A protein surface that displays tryptophan, phenylalanine and histidine side by side poses a mixed chemical problem: the rings are broad and awkward to solvate, yet they sit among polar groups that give up water when covered. The site studied here, a largely helical patch on an immunoglobulin superfamily DCC subclass member from Perkinsus olseni, was of this kind. All structures were modelled and all effects on binding were judged by computation, with nothing measured.

The target sequence, possibly a single domain of the protein: MQMRFFANFFLMTLLVVVDGTCSEAEKEKITGKLFPNFLYKCSLAAKLDTSAIAPCLEGPCQISSKCANCFNDFGACASKNCGWLCFWHGTLSSTCKDCVANACNAPLLRCTGLTKPLSAPTAEGDRCI

The starting antibody Fv: VH: QVQLQESGPGLVKPSETLSLTCTVSGFSVSSYFLHWVRQAPGKGLEWLGVIFPNGITYYNTPFTSRLTISVDTSKNQFSLKLSSVTAADTAVYYCARSKQSDGFHWGQGTLVTVSS VL: EIVLTQSPDFQSVTPKEKVTITCRASQSVGNYLHWYQQKPDQSPKLLIKHATTLESGIPSRFSGSGSGTDFTLTINSLEAEDAATYYCQQTLTSPITFGQGTKLEIK

This is the structural model for those sequences.
Amino acid sequence: MQMRFFANFFLMTLLVVVDGTCSEAEKEKITGKLFPNFLYKCSLAAKLDTSAIAPCLEGPCQISSKCANCFNDFGACASKNCGWLCFWHGTLSSTCKDCVANACNAPLLRCTGLTKPLSAPTAEGDRCI
Amino acid sequence: QVQLQESGPGLVKPSETLSLTCTVSGFSVSSYFLHWVRQAPGKGLEWLGVIFPNGITYYNTPFTSRLTISVDTSKNQFSLKLSSVTAADTAVYYCARSKQSDGFHWGQGTLVTVSS
Amino acid sequence: EIVLTQSPDFQSVTPKEKVTITCRASQSVGNYLHWYQQKPDQSPKLLIKHATTLESGIPSRFSGSGSGTDFTLTINSLEAEDAATYYCQQTLTSPITFGQGTKLEIK
Repeated sequence: MQMRFFANFFLMTLLVVVDGTCSEAEKEKITGKLFPNFLYKCSLAAKLDTSAIAPCLEGPCQISSKCANCFNDFGACASKNCGWLCFWHGTLSSTCKDCVANACNAPLLRCTGLTKPLSAPTAEGDRCI
Repeated sequence: QVQLQESGPGLVKPSETLSLTCTVSGFSVSSYFLHWVRQAPGKGLEWLGVIFPNGITYYNTPFTSRLTISVDTSKNQFSLKLSSVTAADTAVYYCARSKQSDGFHWGQGTLVTVSS
Repeated sequence: EIVLTQSPDFQSVTPKEKVTITCRASQSVGNYLHWYQQKPDQSPKLLIKHATTLESGIPSRFSGSGSGTDFTLTINSLEAEDAATYYCQQTLTSPITFGQGTKLEIK
């Protein structure tokens, strides 16, 4: 004996919001006006060792190592996917910036929990905040 | 004045390593992008690879397993080693420099023949 | 890999005439396109950089035009010394590639 139920419900697509490793307070620090240029300075200082980016950010940006480690991963992604374009055309070139945004912005948003990409750098910055 | 000059053996036996040196004057090898290009007799130009000022190398896909480009800053030289050569590697070999993505300035070229 | 296709492969030209050589890229290279002259038994010599910029020391009868995928090298009044093979080169992306060459002879 089969019973038929009329189930008329909207299947709500559950937007699984994956919390990033950066707290809301830390997100304020990394979305400030000065952060992109300071990240760029840390990236240049790290040269080929992208693991040196996070320690460069932690104190000046007042962020945890877990949050800062997202930028080690961002640097590694940029180096792996965009190293030719960035060093060949220049690290501030539109060619480099476009490659890094296209290849690496999505993983950075997932790691940090940010909802918008960071601005591209325009120069080295001496201050994070 | 800027000069690049290739040097090395003109004859290499099959299966051996082709080794060339580019000696430069008028600029520092540490300040420019340094390339090797070859041209088989009667053929076009084939880019082999580059070494960047930061030491990173990029090789053309057919050569990734056989090619090494290196720099000796103390001698103001850079070099090419191409292992396991065959007759297909017979060519004039050019060293060249560029400022990033700008056009190349070339050495004089040296003919390397791969033959028994 | 970006393929550069030159046209024509060969051209025989009367002195003082205008010569046009084209280079077509398989995808956009922006202005990262350069032109070289190679005389027999010599290395390539840079003529035009970044599509349109005349290299220092190159005669003003040489000019370049185009961007993106379609490029032209022009010699406005051919001289006997211009007999050579001409190559286009892209430097936008790895691998760096060259056109197959255009051989120019004087009638």

Numbering is sequential along each chain; antibody residues carry the prefix VH or VL, and unprefixed residues belong to the target. Initially, VH F33 and VH F52 lay against F87 and W88, with VH F52 also reaching W84. VH S101, VL T91 and VL L92 supplied hydrogen bonds to W88 or H89. This design was the first template, the running best from which each variant was made and against which it was compared.

The first variant, VH D102→M / VL G30→R, scored above the template and replaced it. In CDR-L1, arginine formed a hydrogen bond to T95 where glycine had made no lasting contact. In CDR-H3, methionine only grazed W88, though it removed a charge near that ring. Either change could have supplied the gain.

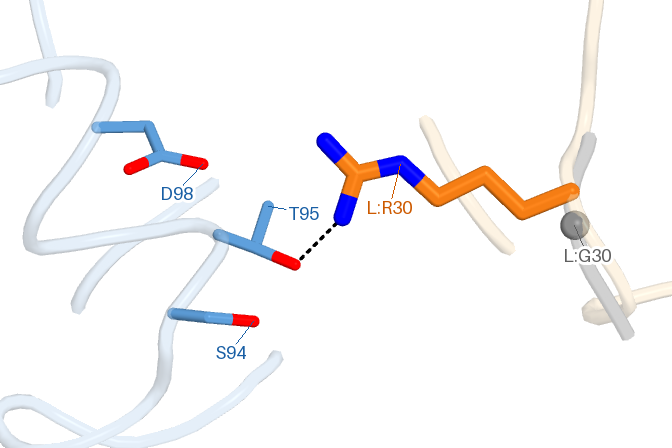
VL G30→R near S94, T95 and D98, with the old residue in gray, the new in orange and the target in blue. In every panel, a dashed line is a polar contact in that particular model; the description keeps to bonds found in a majority of the models.

VH I56→N / VH Q100→L / VL R30→S was predicted to bind worse. The CDR-H2 isoleucine had rested against L48 and F87, whereas asparagine merely brushed L48. Leucine met W88 and H89 more loosely than glutamine had, and serine lost the bond to T95. With contact thinning in three places, no single change could be blamed.

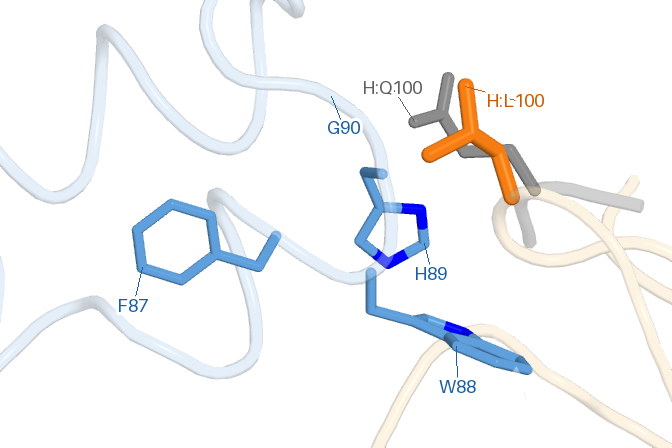
VH Q100→L beside F87, W88, H89 and G90.

VH M102→G / VL R30→G / VL T91→I scored about level with the template, which was retained. Isoleucine preserved the CDR-L3 hydrogen bond to W88, made through the antibody backbone, and VH G102 skimmed W88 as methionine had. The arginine's bond to T95 disappeared, so it was either worth little here or offset by the other changes.

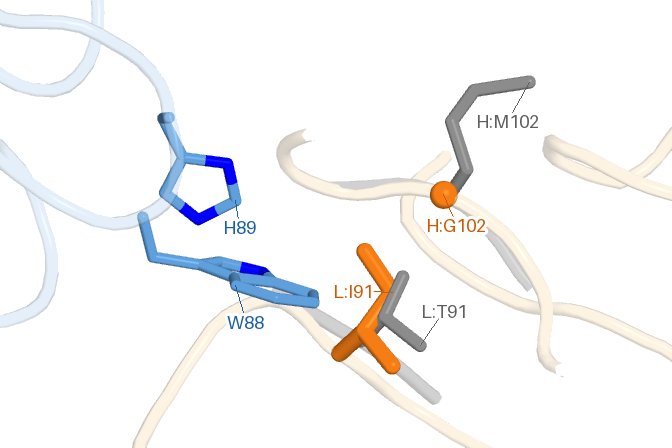
VL T91→I and VH M102→G with W88 and H89.

Better binding was predicted for VH Q100→L / VH G103→P / VL S94→P, which became the template. Leucine lay against H89 and G90, where glutamine had met W88 and H89. The VL proline kept serine's contact with W84 and added W88, plausibly because its nonpolar ring suits an indole face. The VH proline had no persistent contact but may have stiffened CDR-H3. Elsewhere, VH S101 regained a hydrogen bond to H89, and VH I56 withdrew from L48 and F87.

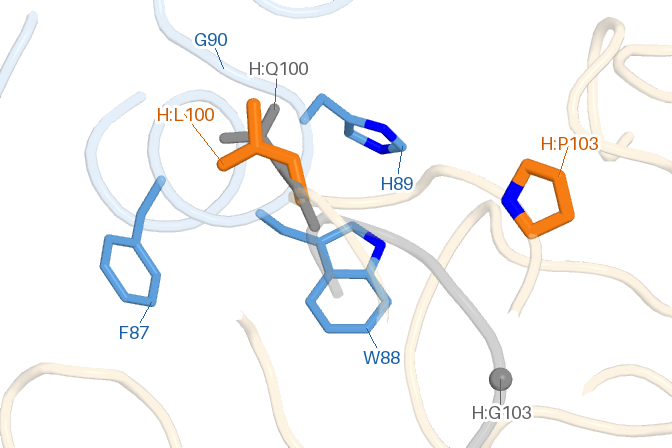
VH Q100→L and VH G103→P alongside F87, W88, H89 and G90.

VH K99→Y / VL L92→I scored above that template and was carried forward. Neither lysine nor tyrosine at this CDR-H3 position engaged the target steadily, and isoleucine made the same backbone hydrogen bonds to W88 and H89 as leucine. The contacts did not explain the improvement.

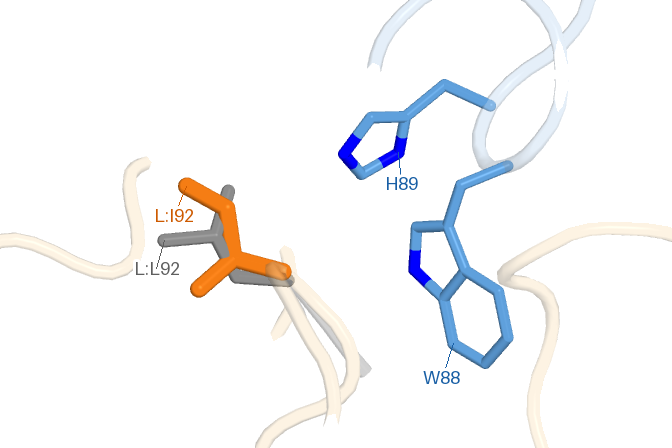
VL L92→I next to W88 and H89.

VH F33→R / VH L100→S scored far below the template. In CDR-H1, a phenyl ring lying on F87 and W88 gave way to an arginine that bonded to their backbone and still touched W88. Serine exchanged leucine's contact with H89 and G90 for a bond to the H89 backbone, while VH S101 lost its main-chain bond to W88. The new polar links apparently did not repay these losses.

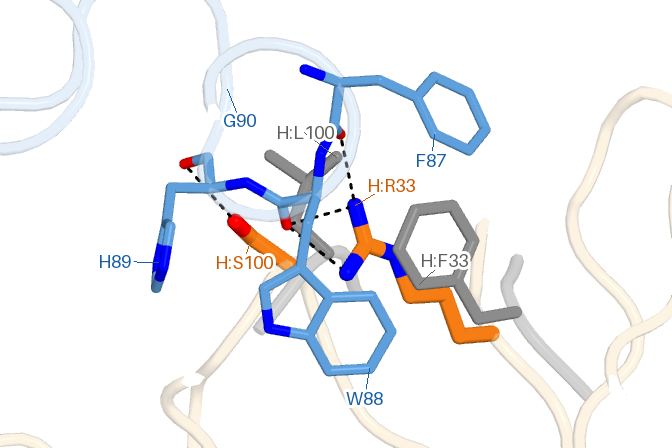
VH F33→R and VH L100→S with F87, W88, H89 and G90.

For VH L100→R / VH S101→R / VL Y32→F, predicted binding was much worse. VH R100 reached the F87 backbone and VH R101 still bonded to H89, but serine's close fit against W88 and H89 was gone, as was its main-chain bond. In CDR-L1, phenylalanine lost tyrosine's hold on H89 and T95, and VL R30 lost a salt bridge it had made with D98. Two long cations may have displaced the target.

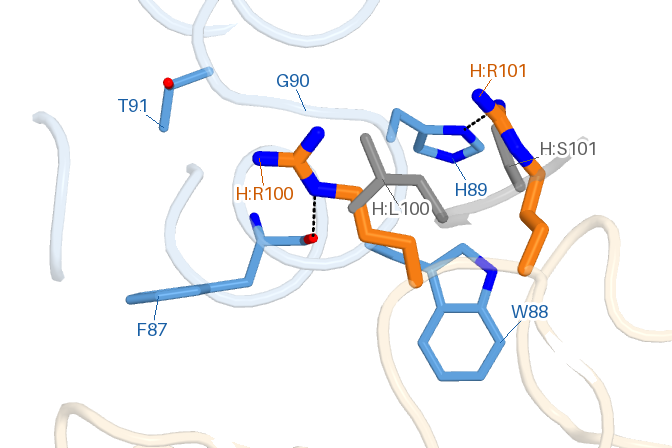
VH L100→R and VH S101→R facing target residues F87 to T91.

VL Y32→Q / VL T91→R / VL T93→V scored far below the template. Tyrosine had engaged H89 and T95, VL T91 had bonded to W88, and VL T93 had lain at the fringe of both tryptophans. The variant could not be placed reliably on the target, so crowding by arginine remained a conjecture.

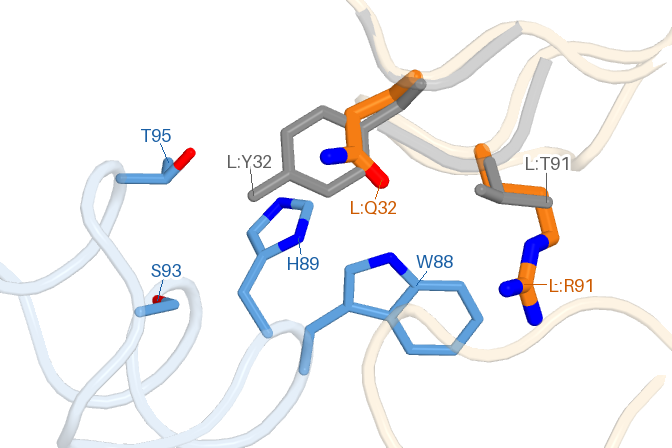
VL Y32→Q and VL T91→R, superimposed on the template's pose near W88, H89, S93 and T95.

VL Y32→F / VL P94→S was predicted to bind worse. Phenylalanine still met H89 but, lacking the hydroxyl, lost the hydrogen bond and contact with T95. Serine kept W88 and relinquished W84. Each template residue had spanned two target residues, and either loss could have mattered.

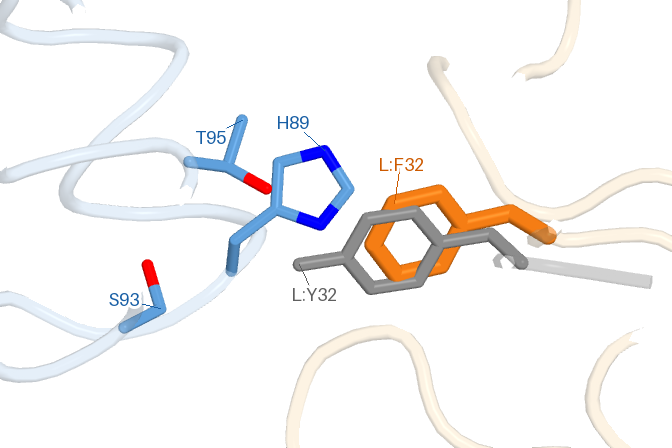
VL Y32→F beside H89, S93 and T95.

With VL R30→K / VL Y32→Q, the design scored far below the template. Lysine conserved the charge, yet made no salt bridge to D98 and scarcely reached T95, suggesting that arginine's reach and flat guanidinium group counted. Glutamine retained H89 but not T95, so CDR-L1 largely let go of the site's polar edge.

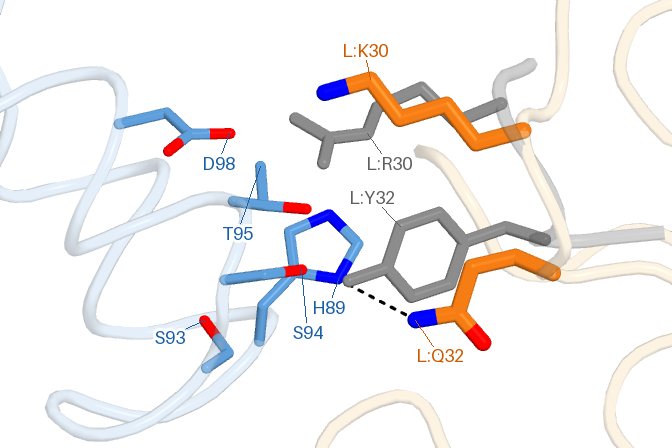
VL R30→K and VL Y32→Q with H89, S93, S94, T95 and D98.

VH L100→Y / VL Y32→N left predicted binding essentially unchanged and was not adopted. The new CDR-H3 tyrosine added W88 to leucine's contacts with H89 and G90. Asparagine only grazed H89 and T95, and VL R30 slipped off T95. Extra aromatic contact may have balanced a weaker CDR-L1; in any case, VL Y32 was replaceable in this setting.

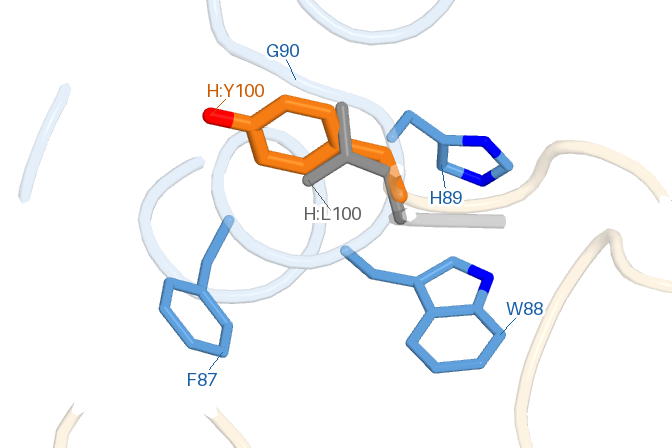
VH L100→Y near F87, W88, H89 and G90.

Much worse binding was predicted for VH H35→R / VH S101→M. The CDR-H1 histidine had lightly touched W88, while serine had nestled against W88 and H89 and bonded to both. Longer side chains may not have fitted there, but no dependable pose emerged to show this.

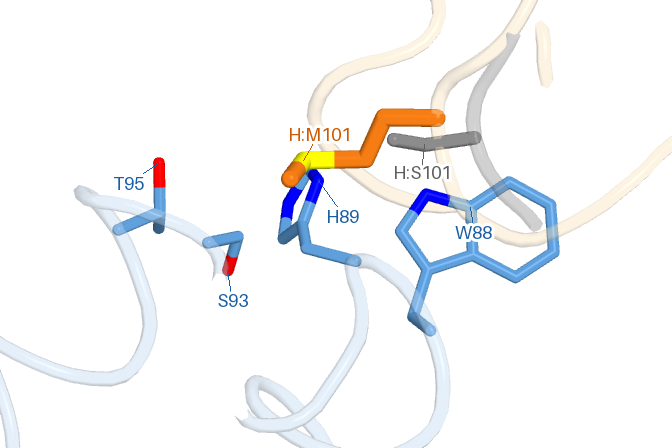
VH S101→M, overlaid on the template's pose with W88, H89, S93 and T95.

VH F33→L / VH F52→Y / VH L100→M scored far below the template. The two phenylalanines had together covered W84, F87 and W88, and leucine had covered H89 and G90. The variant's placement was too uncertain to assign contacts. Removing one ring or adding a hydroxyl to the other might have upset a closely fitted aromatic cluster.

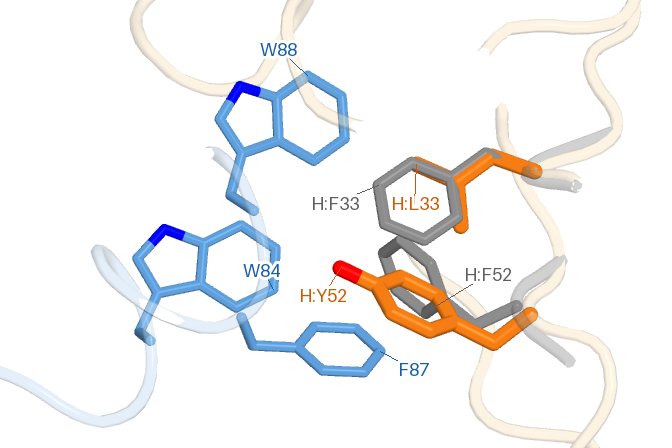
VH F33→L and VH F52→Y, placed on the template's pose beside W84, F87 and W88.

VL R30→I / VL Y32→T / VL P94→Y was predicted to bind far worse. The changes shortened the side chains that had reached H89, T95 and D98, and put a bulky ring where proline had met the tryptophans. Without a credible modelled complex, lost reach could not be distinguished from crowding.

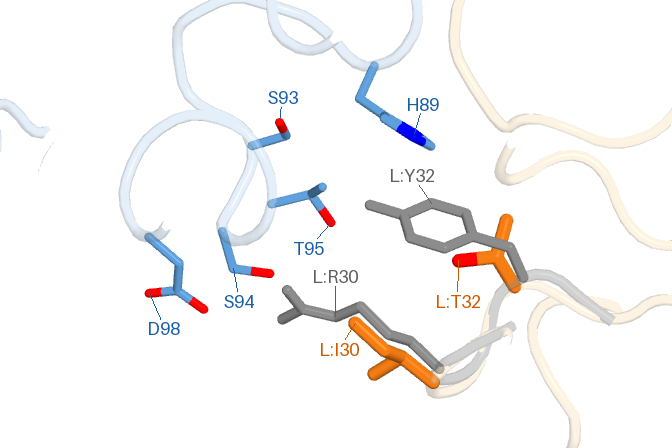
VL R30→I and VL Y32→T, mapped onto the template's pose near H89, T95 and D98.

VH N54→R / VH S101→R scored far below the template. In CDR-H2, arginine spread across K47, L48 and F87, where asparagine had only brushed F87. VH R101, however, again lacked serine's main-chain bond to W88, and VH L100 came away from H89 and G90. Added contact at the rim seemingly could not make up for a disturbed centre.

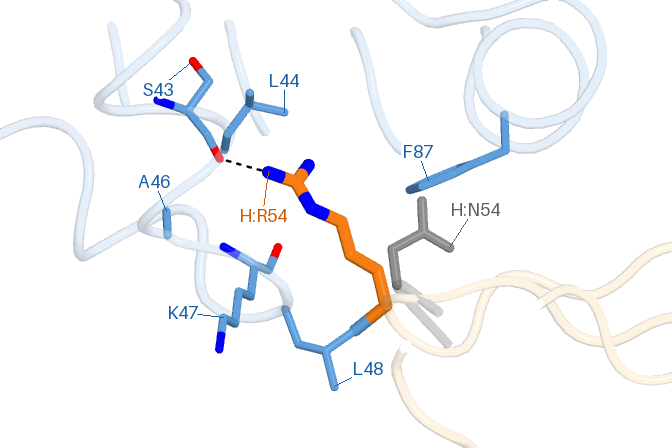
VH N54→R near K47, L48 and F87, with the template laid onto the variant's pose.

VL T91→N / VL I92→L was predicted to bind much worse. Both CDR-L3 positions kept their backbone hydrogen bonds, the first to W88 and the second to W88 and H89, so the contacts left the decline unexplained. Both changes removed β-branching, which might have affected the loop's shape.

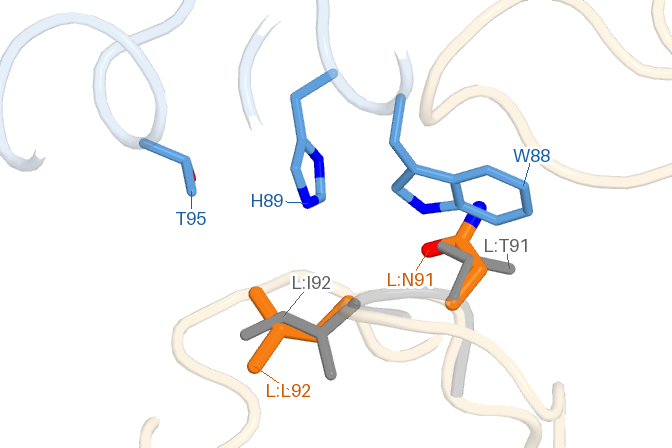
VL T91→N and VL I92→L with W88, H89 and T95.

The best design was therefore the fifth variant, carrying VH K99→Y / VH Q100→L / VH D102→M / VH G103→P / VL G30→R / VL L92→I / VL S94→P. It scored far above the start, with moderate confidence in its predicted interface.

Its sequence: VH: QVQLQESGPGLVKPSETLSLTCTVSGFSVSSYFLHWVRQAPGKGLEWLGVIFPNGITYYNTPFTSRLTISVDTSKNQFSLKLSSVTAADTAVYYCARSYLSMPFHWGQGTLVTVSS VL: EIVLTQSPDFQSVTPKEKVTITCRASQSVRNYLHWYQQKPDQSPKLLIKHATTLESGIPSRFSGSGSGTDFTLTINSLEAEDAATYYCQQTITPPITFGQGTKLEIK

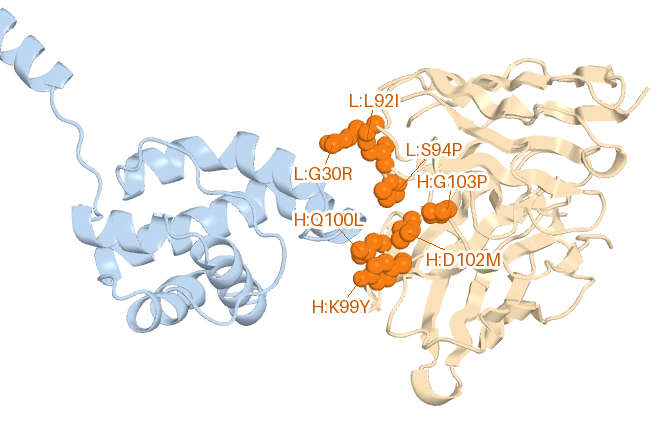
The final complex, with the target in pale blue, the antibody in pale orange and the changed side chains as orange spheres.

The predictions favored a binder that enclosed W84, F87 and W88 with nonpolar side chains: phenylalanines at VH 33 and VH 52, supported by VH Y58, VL P94 and VL I96. They also favored backbone hydrogen bonds at W88 and H89, from a small serine at VH 101 and from β-branched residues at VL 91 and VL 92. Leucine, or possibly tyrosine, at VH 100 covered H89 and G90, while VL R30 and VL Y32 served the polar edge at T95 and D98, although each was replaced without net cost in one combination. Because changes always came in groups, these preferences remained inferences. The combinations to avoid were those that put a long side chain at VH 101, brought arginine into the aromatic centre, or stripped both CDR-L1 side chains of their polar bonds.